The target, a DUF192 domain-containing protein from Hyphomicrobiales (possibly a single domain of it): MIETVSGEARRFAMEYAITVGEREQGLMGRKLLGPDEGMIFDFGATQSAVMWMKNTILSLDMLFVNEKGEVVGVAERTQPYSEDIIPSPGPVRYVIEINGGRAQALGITPGSRVVQGLRPPS

The starting antibody Fv, numbered sequentially along each chain: VH: QVQLVESGGGVVQPGRSLRLSCAASGFTFSDYNMHWVRQAPGKGLEWVAVISYDGKKKYYTDSVKGRFTISRDNSKNTLYLQMNTLRAEDTAVYYCARDFQIVRPPYFHILPVWGKGTTVTVSS VL: DIQMTQSPSSLSASVGDRVTITCRASQSIGKSLNWYQQKPGKAPKLLIYAADSLESGVPSRFSGSGSGTDFTLTISSLQPEDFATYYCQQFKSKPVTFGGGTKVEIK

Predicted complex (target, then binder):
């Protein structure tokens, strides 16, 4: 669940990419992603990250999230199949990918917070 | 503390072989693609090879293809470079380097962590 | 293969100077370019990745800019510890290639 800067709650059903193989695969080849679905990439530690859209059919918004759960950057409406790199805005621990345009539609901006769900349920 | 320590360098004659090792510590070795980069005396940096985190994909610069083999043993946190049929132009300091962590793309070549290097001298 | 051309090959500067180093790719590489610093007898150190992103722990006087074929590393106020050789490196395609280096020396 993500809380916007204005305090509105936004809920998503998330898949998790935690192992190196899961993170490498990501959403490649995925044809459908529901408007309230997404994927959380957990790097296991805070560090600089670089993303791209290679082999990715969907347009995605990428939320760059620090160890504390704060959104520190958003890359909106990334281009499908692009091999251009998308660097994080400094060290982050997580990247959250959702459908392209959902961040803007839901008011998710830098300063928004992930208040729960950064880790899978145990 | 993330650390890479190379070893196995030395002075050898042309046509001989050497095996370089790189001992990794302070991070999960099997999560990272690994590189060898060399630097001839008084010259710039030259990328030599990369091996994927799982050891399944290997790429080489043209001047070493067929002579050098990159490998890794993830159970020992060790990267290797087997150098066969050595030539005078292979004389260099050889650096072990760790790639950025894998997210997407799997083939970044951004090298934030380097070892101190090991020197290979090929002379008659 | 993508060739990387750095200029100048060397420069002399004083502490406090603004220093600019350029790197040109033989074809467009987007932002797939890194900058490294190397001091004599030491391994290279990553300064800038993805053209303009500052690596953790690197002083803010270092900055990168550019996209496509033309890239710039800037040191806003040169410090005594910044006298070194600087390399650009592309990662758009294999083989990975480095520029020839720019040596920054005390004037």
């Amino acid at each position: 669940m993500i809380e916007t800067v204005s305090g509105e709650a936004r809920r998503f059903a998330m898949e998790y990419a935690i192992t190196v193989g899961e993170r490498e695969q990501g959403l490649m080849g995925r044809k459908l992603l529901g408007p309230d679905e997404g994927m959380i990439f957990d790097f296991g530690a805070t560090q600089s990250a670089v993303m791209w859209m290679k082999n990715t059919i969907l347009s995605l918004d990428m939320l760059f999230v620090n160890e504390k759960g704060e959104v520190v950057g958003v890359a909106e409406r990334t281009q499908p199949y692009s091999e251009d790199i998308i660097p994080s805005p400094g060290p982050v621990r997580y990247v959250i990918e959702i459908n392209g345009g959902r961040a803007q539609a839901l008011g998710i901006t830098p300063g928004s917070r992930v208040v729960q769900g950064l880790r899978p349920p145990s | 503390q993330v650390q890479l320590v190379e070893s196995g360098g030395g002075v050898v004659q042309p046509g001989r072989s050497l095996r370089l090792s790189c001992a990794a510590s302070g991070f999960t070795f099997s999560d990272y693609n690994m590189h060898w980069v060399r630097q001839a005396p008084g010259k710039g940096l030259e990328w030599v090879a990369v091996i994927s985190y799982d050891g399944k994909k290997k790429y080489y610069t043209d001047s070493v293809k067929g002579r050098f083999t990159i490998s890794r043993d993830n159970s020992k946190n060790t990267l290797y470079l087997q150098m066969n049929t050595l030539r005078a132009e292979d004389t260099a300091v050889y650096y072990c380097a760790r790639d950025f962590q894998i997210v997407r793309p799997p083939y970044f070549h951004i090298l934030p962590v380097w070892g101190k290097g090991t020197t290979v001298t090929v002379s008659s | 293969d993508i060739q990387m051309t750095q200029s100048p090959s060397s420069l002399s500067a004083s502490v406090g100077d603004r220093v600019t180093i350029t790197c040109r790719a033989s074809q467009s590489i987007g932002k797939s370019l890194n900058w490294y610093q190397q001091k004599p007898g030491k391994a290279p150190k990553l300064l800038i990745y993805a053209a303009d992103s500052l690596e953790s722990g690197v002083p803010s006087r270092f900055s990168g800019s550019g996209s496509g074929t033309d890239f710039t590393l800037t040191i806003s106020s040169l410090q005594p510890e910044d006298f070194a050789t600087y390399y650009c490196q592309q990662f758009k395609s294999k083989p990975v290639t480095f520029g020839g280096g720019t040596k920054v020396e005390i004037k």

The target site combines a helix bearing V20, R23 and E24, strand residues including F41 and E97, and loops bearing S48 to W52, I85 and P87. Heavy-chain CDR-H3 makes most of the starting contacts, while the light chain meets the loops. Every structure and binding outcome here comes from computation, not measurement.

Round 1 tries light-chain K31Q/Y49R. K31, in CDR-L1, grazes target I85, and framework residue Y49 rests on target S48 and V50. Predicted binding falls below that of the starting design. No reliable pose emerges, though a charged arginine may be a poor substitute for a ring beside valine.

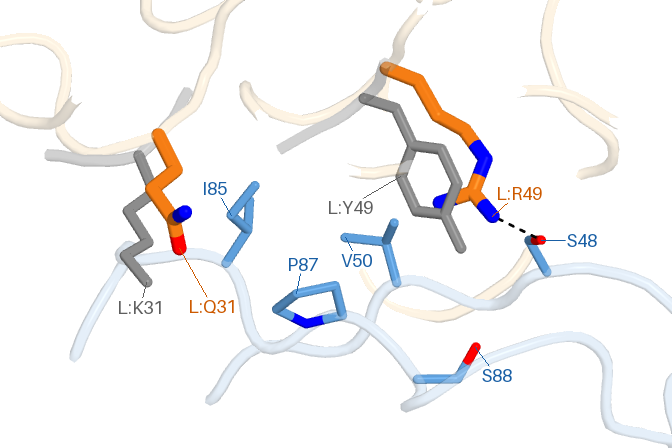
Light-chain K31Q/Y49R near target S48, V50 and I85, with old side chains gray, new ones orange and target residues blue. In every panel, a dashed line is a polar contact in that particular model; a bond that most other predictions lack is treated as absent in the text.

Round 2 tries heavy-chain D31V/F100L/R104Y. D31, in CDR-H1, brushes target V20. In CDR-H3, F100 covers target S48, A49 and V50, while R104 lies against target M28 and W52, hydrogen-bonds to T56 and forms a salt bridge with E97. The prediction flags a possible loss of affinity. The pose is uncertain, and the missing salt bridge is one plausible cause.

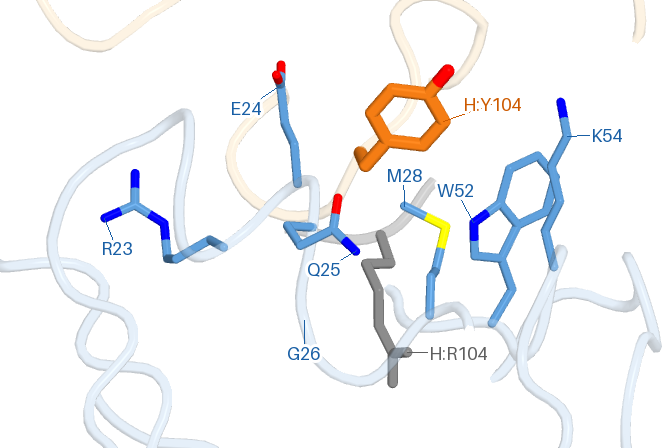
Heavy-chain R104Y near target E24, M28 and W52.

Round 3 pairs heavy-chain F108W with light-chain K31D. F108, in CDR-H3, contacts target V50, and K31 skims target I85. The modelled interface is about as good as that of the best design so far, and neither edit is kept. The tryptophan spreads across target V50, M51, W52 and I85, but the aspartate finds no steady partner and heavy-chain Y53 loses its packing against target E24. Gains and losses may cancel.

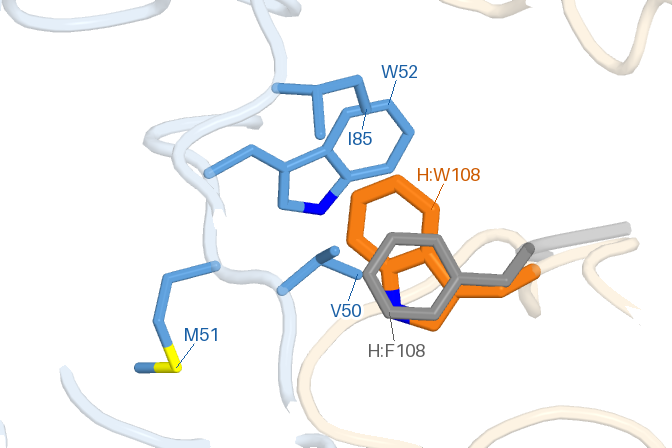
Heavy-chain F108W with target V50, M51, W52 and I85.

Round 4 tries heavy-chain P105S/P106K in CDR-H3, where the prolines touch target W52 and E24, respectively. Predicted binding rises, and both edits are carried forward. S105 forms a backbone hydrogen bond with target E24, and K106 meets target W52. Nearby, heavy-chain V103 gains a backbone bond to target W52, and R104 gains them to target R23 and E24. Proline restricts the backbone and lacks an amide hydrogen, so removing the pair probably lets the loop settle into better bonding.

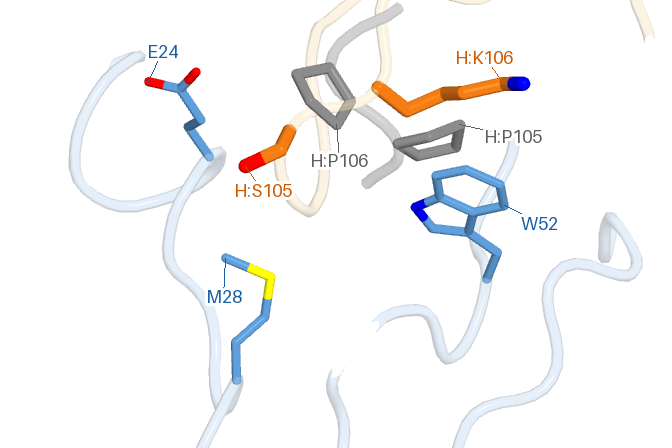
Heavy-chain P105S/P106K near target E24, M28 and W52, with the old binder laid onto the new pose.

Round 5 pairs heavy-chain R104I with light-chain Y49K. R104 bonds to target R23, E24, W52, T56 and E97, while Y49 contacts target S48 and V50. A large affinity loss is predicted, and the model cannot place the antibody with confidence. Isoleucine cannot reproduce arginine's side-chain bonds, and lysine lacks tyrosine's flat face, so either edit could contribute.

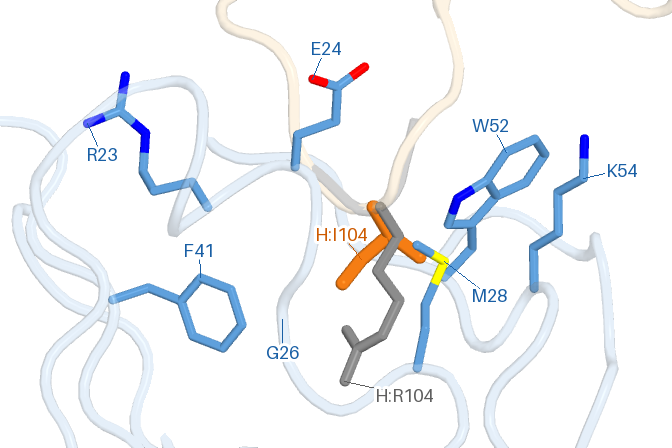
Heavy-chain R104I near target R23, E24, M28 and W52.

Round 6 pairs heavy-chain F100V with light-chain S32F. F100 lies on target S48 and V50, and S32, in CDR-L1, only just reaches target I85. The computed interface likely surpasses that of the best design so far, and both edits stay. The valine has no steady contact, whereas the new phenylalanine sits against target W52 and I85. That nonpolar contact is the likelier source of the gain, although neither edit is tested alone.

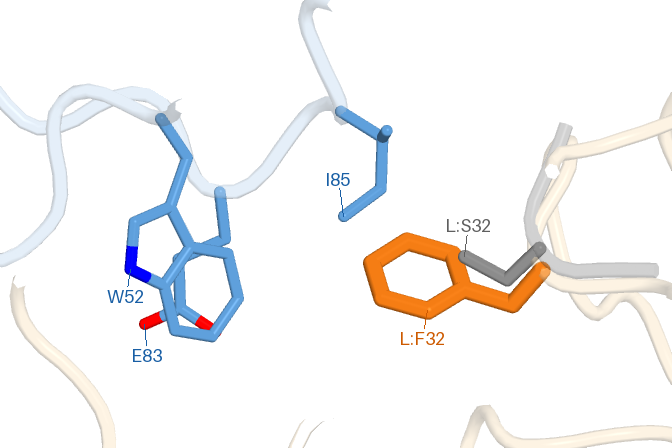
Light-chain S32F with target W52, E83 and I85.

Round 7 tries heavy-chain D99Q/V103I in CDR-H3. D99 has no steady target contact. V103 nestles among target F41, F43 and M51 and bonds through its backbone to W52. Predicted binding moves downward. Q99 also lacks a steady partner, and I103 trades target F41 for R23, while heavy-chain K106 gains a salt bridge to target E24. The larger side chain may sit less well in this loop arrangement.

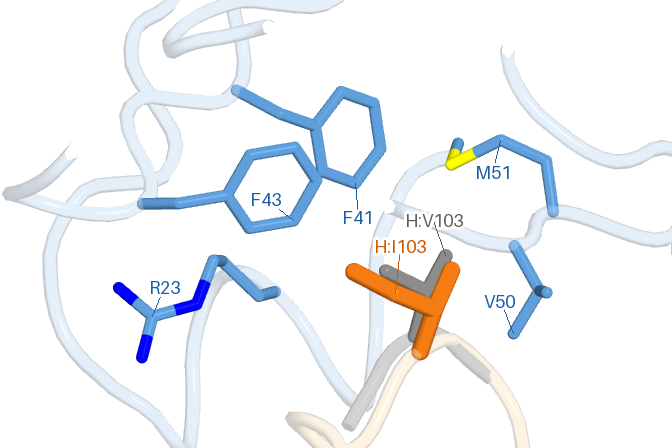
Heavy-chain V103I with target R23, F41, F43 and M51.

Round 8 tries heavy-chain R104L/S105V/F108V. R104 holds its polar network, including target E97; S105 touches target W52; and F108 spans target V50, W52 and I85. The prediction points to a steep drop in affinity, with no trustworthy pose. Losing both the charge and the broad ring could leave the loop poorly anchored.

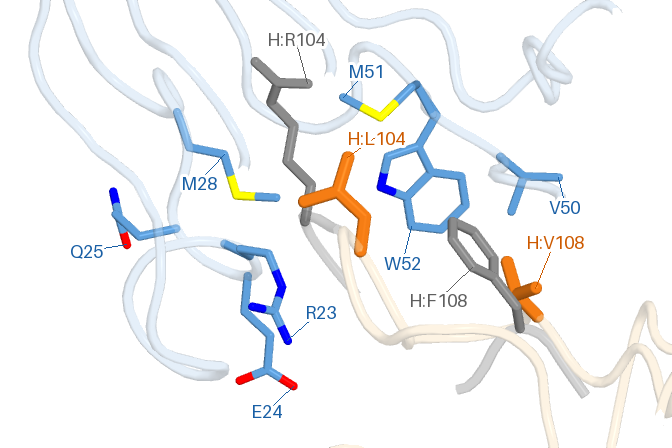
Heavy-chain R104L/F108V near target E24, M28, V50 and W52.

Round 9 tries heavy-chain I102S/V103I/K106S. I102 leans on target V20 and E24, V103 on target F41, F43 and M51, and K106 on target E24. The modelled interface roughly matches that of the best design so far, which stands. I103 keeps the nonpolar contacts and bonds to the backbone of target V50, but both serines make only glancing contact. Heavy-chain Y32 gains a hydrogen bond to target Q47 as Y53 loses one to target E24, suggesting an even exchange.

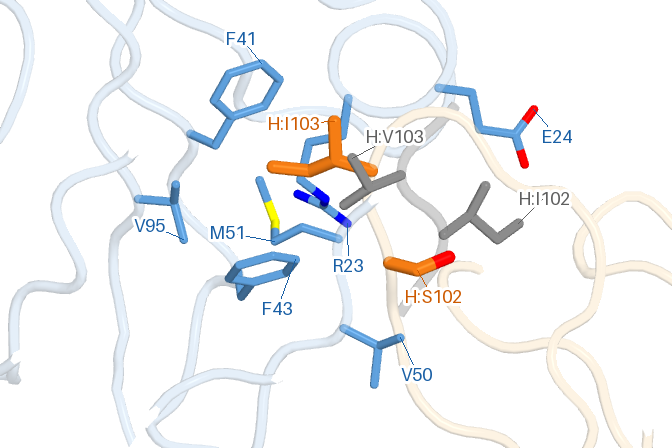
Heavy-chain I102S/V103I with target F41, F43, V50 and M51.

Round 10 tries heavy-chain D31I/S105F. D31 now forms a salt bridge with target R23, and S105 lies against target W52. Predicted binding falls sharply. I31 contacts target V20 instead, F105 scarcely reaches target E24, and heavy-chain R104 loses a backbone bond to target W52. The bulky ring may unsettle the loop, adding to the loss of the charge pair.

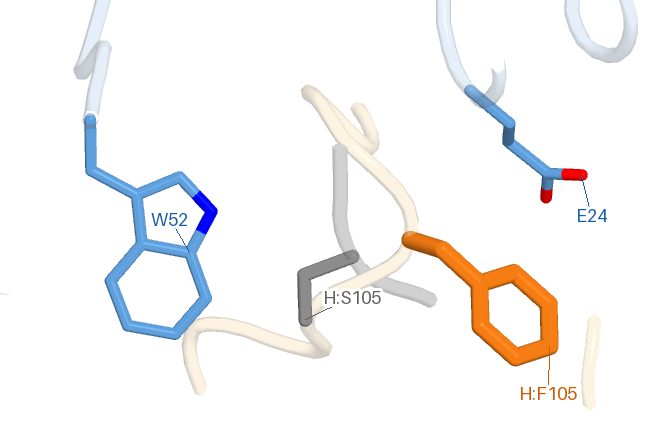
Heavy-chain S105F near target E24 and W52.

Round 11 tries heavy-chain Y53K/R104H. Y53, in CDR-H2, rests on target V20 and hydrogen-bonds to E24, while R104 pairs with target E97. The model flags a major affinity loss and offers no dependable pose. Histidine is shorter than arginine and mostly uncharged, so it probably cannot sustain the salt bridge, though the lysine may also matter.

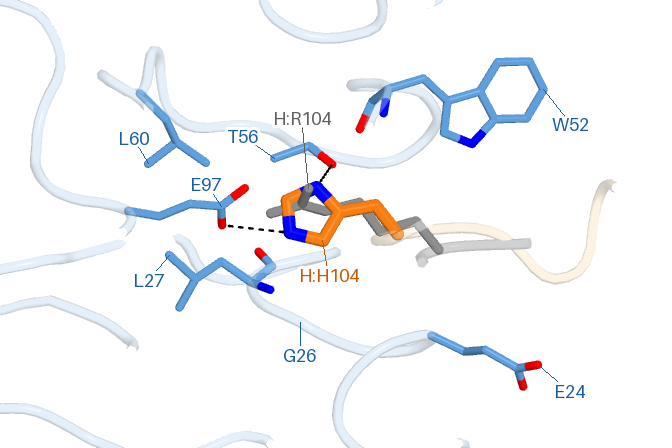
Heavy-chain R104H near target W52, T56 and E97.

Round 12 combines heavy-chain F108H/I110Y with light-chain S53Q. F108 covers target V50, W52 and I85; I110, in CDR-H3, brushes target V50; and S53, in CDR-L2, touches target P87. The computed interface is likely poorer than that of the best design so far. Y110 settles on target V50 and Q53 retains target P87, but H108 has no steady contact. A small, polar ring seems ill suited to this nonpolar patch.

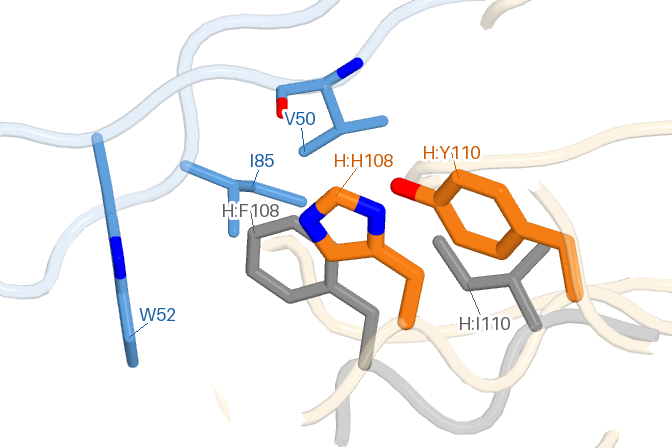
Heavy-chain F108H/I110Y with target V50, W52 and I85.

Round 13 tries heavy-chain D31Y/Y53M. D31 pairs with target R23, and Y53 meets target V20 and E24. Predicted binding declines steeply. Y31 lies against target G44, M53 retains only target V20, and heavy-chain R104 loses its backbone bond with target E24. Shedding these polar links to the helix together may outweigh the contacts gained at target Q47 and P91.

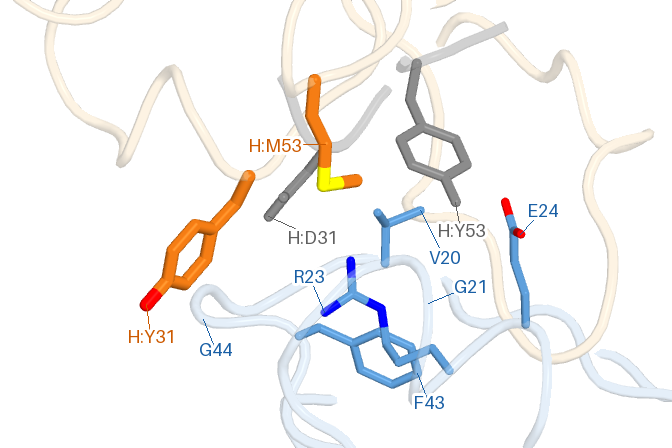
Heavy-chain D31Y/Y53M near target V20, R23, E24 and G44.

Round 14 tries heavy-chain D99Q/I102S/V103I. D99 has no steady partner, I102 contacts target V20 and E24, and V103 contacts target F41, F43 and M51. The prediction signals a possible affinity gain, and all three edits are kept. Q99 still makes no steady contact, S102 turns to target V50, and I103 adds target V95 and a backbone bond with V50. Heavy-chain Y53 and R104 give up bonds to target E24, so those are evidently dispensable here.

Only I102S separates this design from that of round 7, so the serine makes the difference in this background, perhaps by letting I103 sit deeper. Round 9, with K106S in place of D99Q, shows that I102S/V103I does not guarantee a gain.

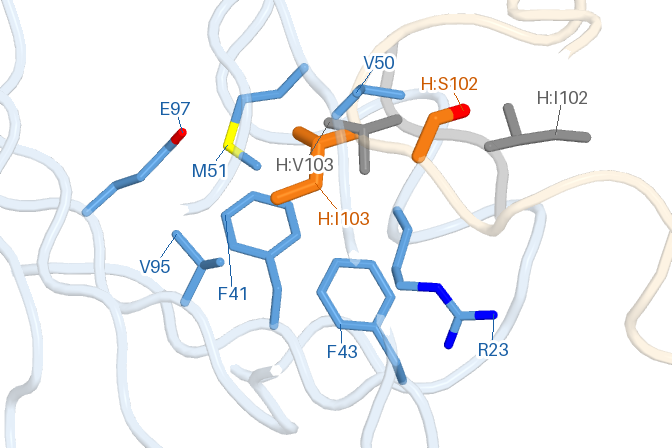
Heavy-chain I102S/V103I with target F41, F43, V50, M51 and V95.

Round 15 pairs heavy-chain R104M with light-chain K31W. R104 contacts target M28 and bonds to R23, W52 and E97, while K31 grazes target I85. The modelled interface is far poorer than that of the best design so far, and its pose is unresolved. Methionine offers length without charge or side-chain hydrogen-bond donors, a plausible explanation, although the tryptophan's effect cannot be separated.

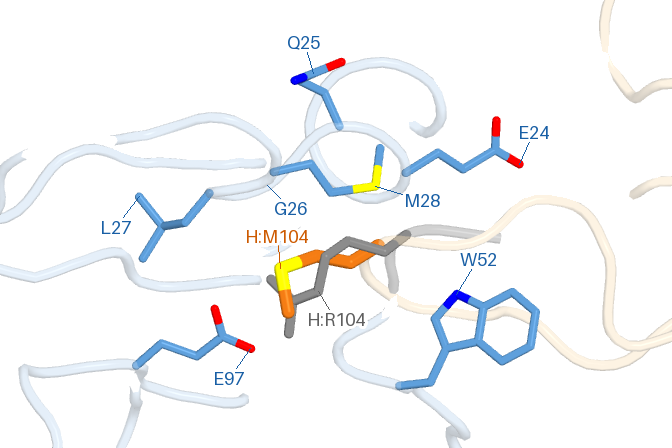
Heavy-chain R104M near target M28, W52 and E97.

Round 16 pairs heavy-chain V100M with light-chain S53A. V100 lightly touches target Q47, S48 and V50, and S53 rests on target P87. Predicted binding rises, and both edits are retained. M100 lies along target S48, A49 and V50, and A53 keeps target P87, although light-chain F32 loses target I85. Methionine's reach probably restores packing that valine cannot supply, but the alanine may share the credit.

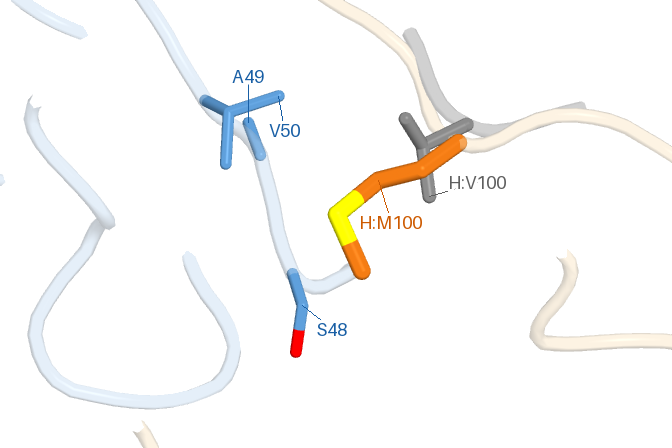
Heavy-chain V100M with target S48, A49 and V50.

The round 16 design is the best overall, with a confidently modelled interface and predicted binding far better than at the start. It carries heavy-chain D99Q/F100M/I102S/V103I/P105S/P106K and light-chain S32F/S53A.

Its sequence: VH: QVQLVESGGGVVQPGRSLRLSCAASGFTFSDYNMHWVRQAPGKGLEWVAVISYDGKKKYYTDSVKGRFTISRDNSKNTLYLQMNTLRAEDTAVYYCARQMQSIRSKYFHILPVWGKGTTVTVSS VL: DIQMTQSPSSLSASVGDRVTITCRASQSIGKFLNWYQQKPGKAPKLLIYAADALESGVPSRFSGSGSGTDFTLTISSLQPEDFATYYCQQFKSKPVTFGGGTKVEIK

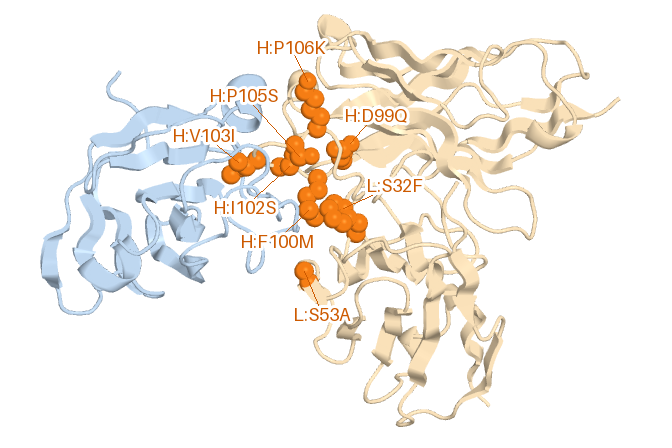
The whole final complex, target pale blue and binder pale orange, with side chains that differ from the start as orange spheres.

For this target, the predictions favor a CDR-H3 that combines backbone hydrogen bonds with a charged anchor. Heavy-chain R104 supplies that anchor at target E97; every design replacing it loses a reliable pose, though each carries other edits too. Around it, the preferred heavy-chain residues are isoleucine at 103, helped by serine at 102, against target F41, F43, M51 and V95; methionine at 100 along target S48 to V50; and serine and lysine in place of the prolines at 105 and 106. Large aromatic side chains at heavy-chain 108 and light-chain 32 suit the surface around target W52.

The predictions also favor keeping heavy-chain D31 and Y53 beside the target helix, and light-chain Y49 over target S48 and V50. On the evidence of combined edits, they discourage bulk at heavy-chain 105, small or polar residues at heavy-chain 108, and positive charge at light-chain 49.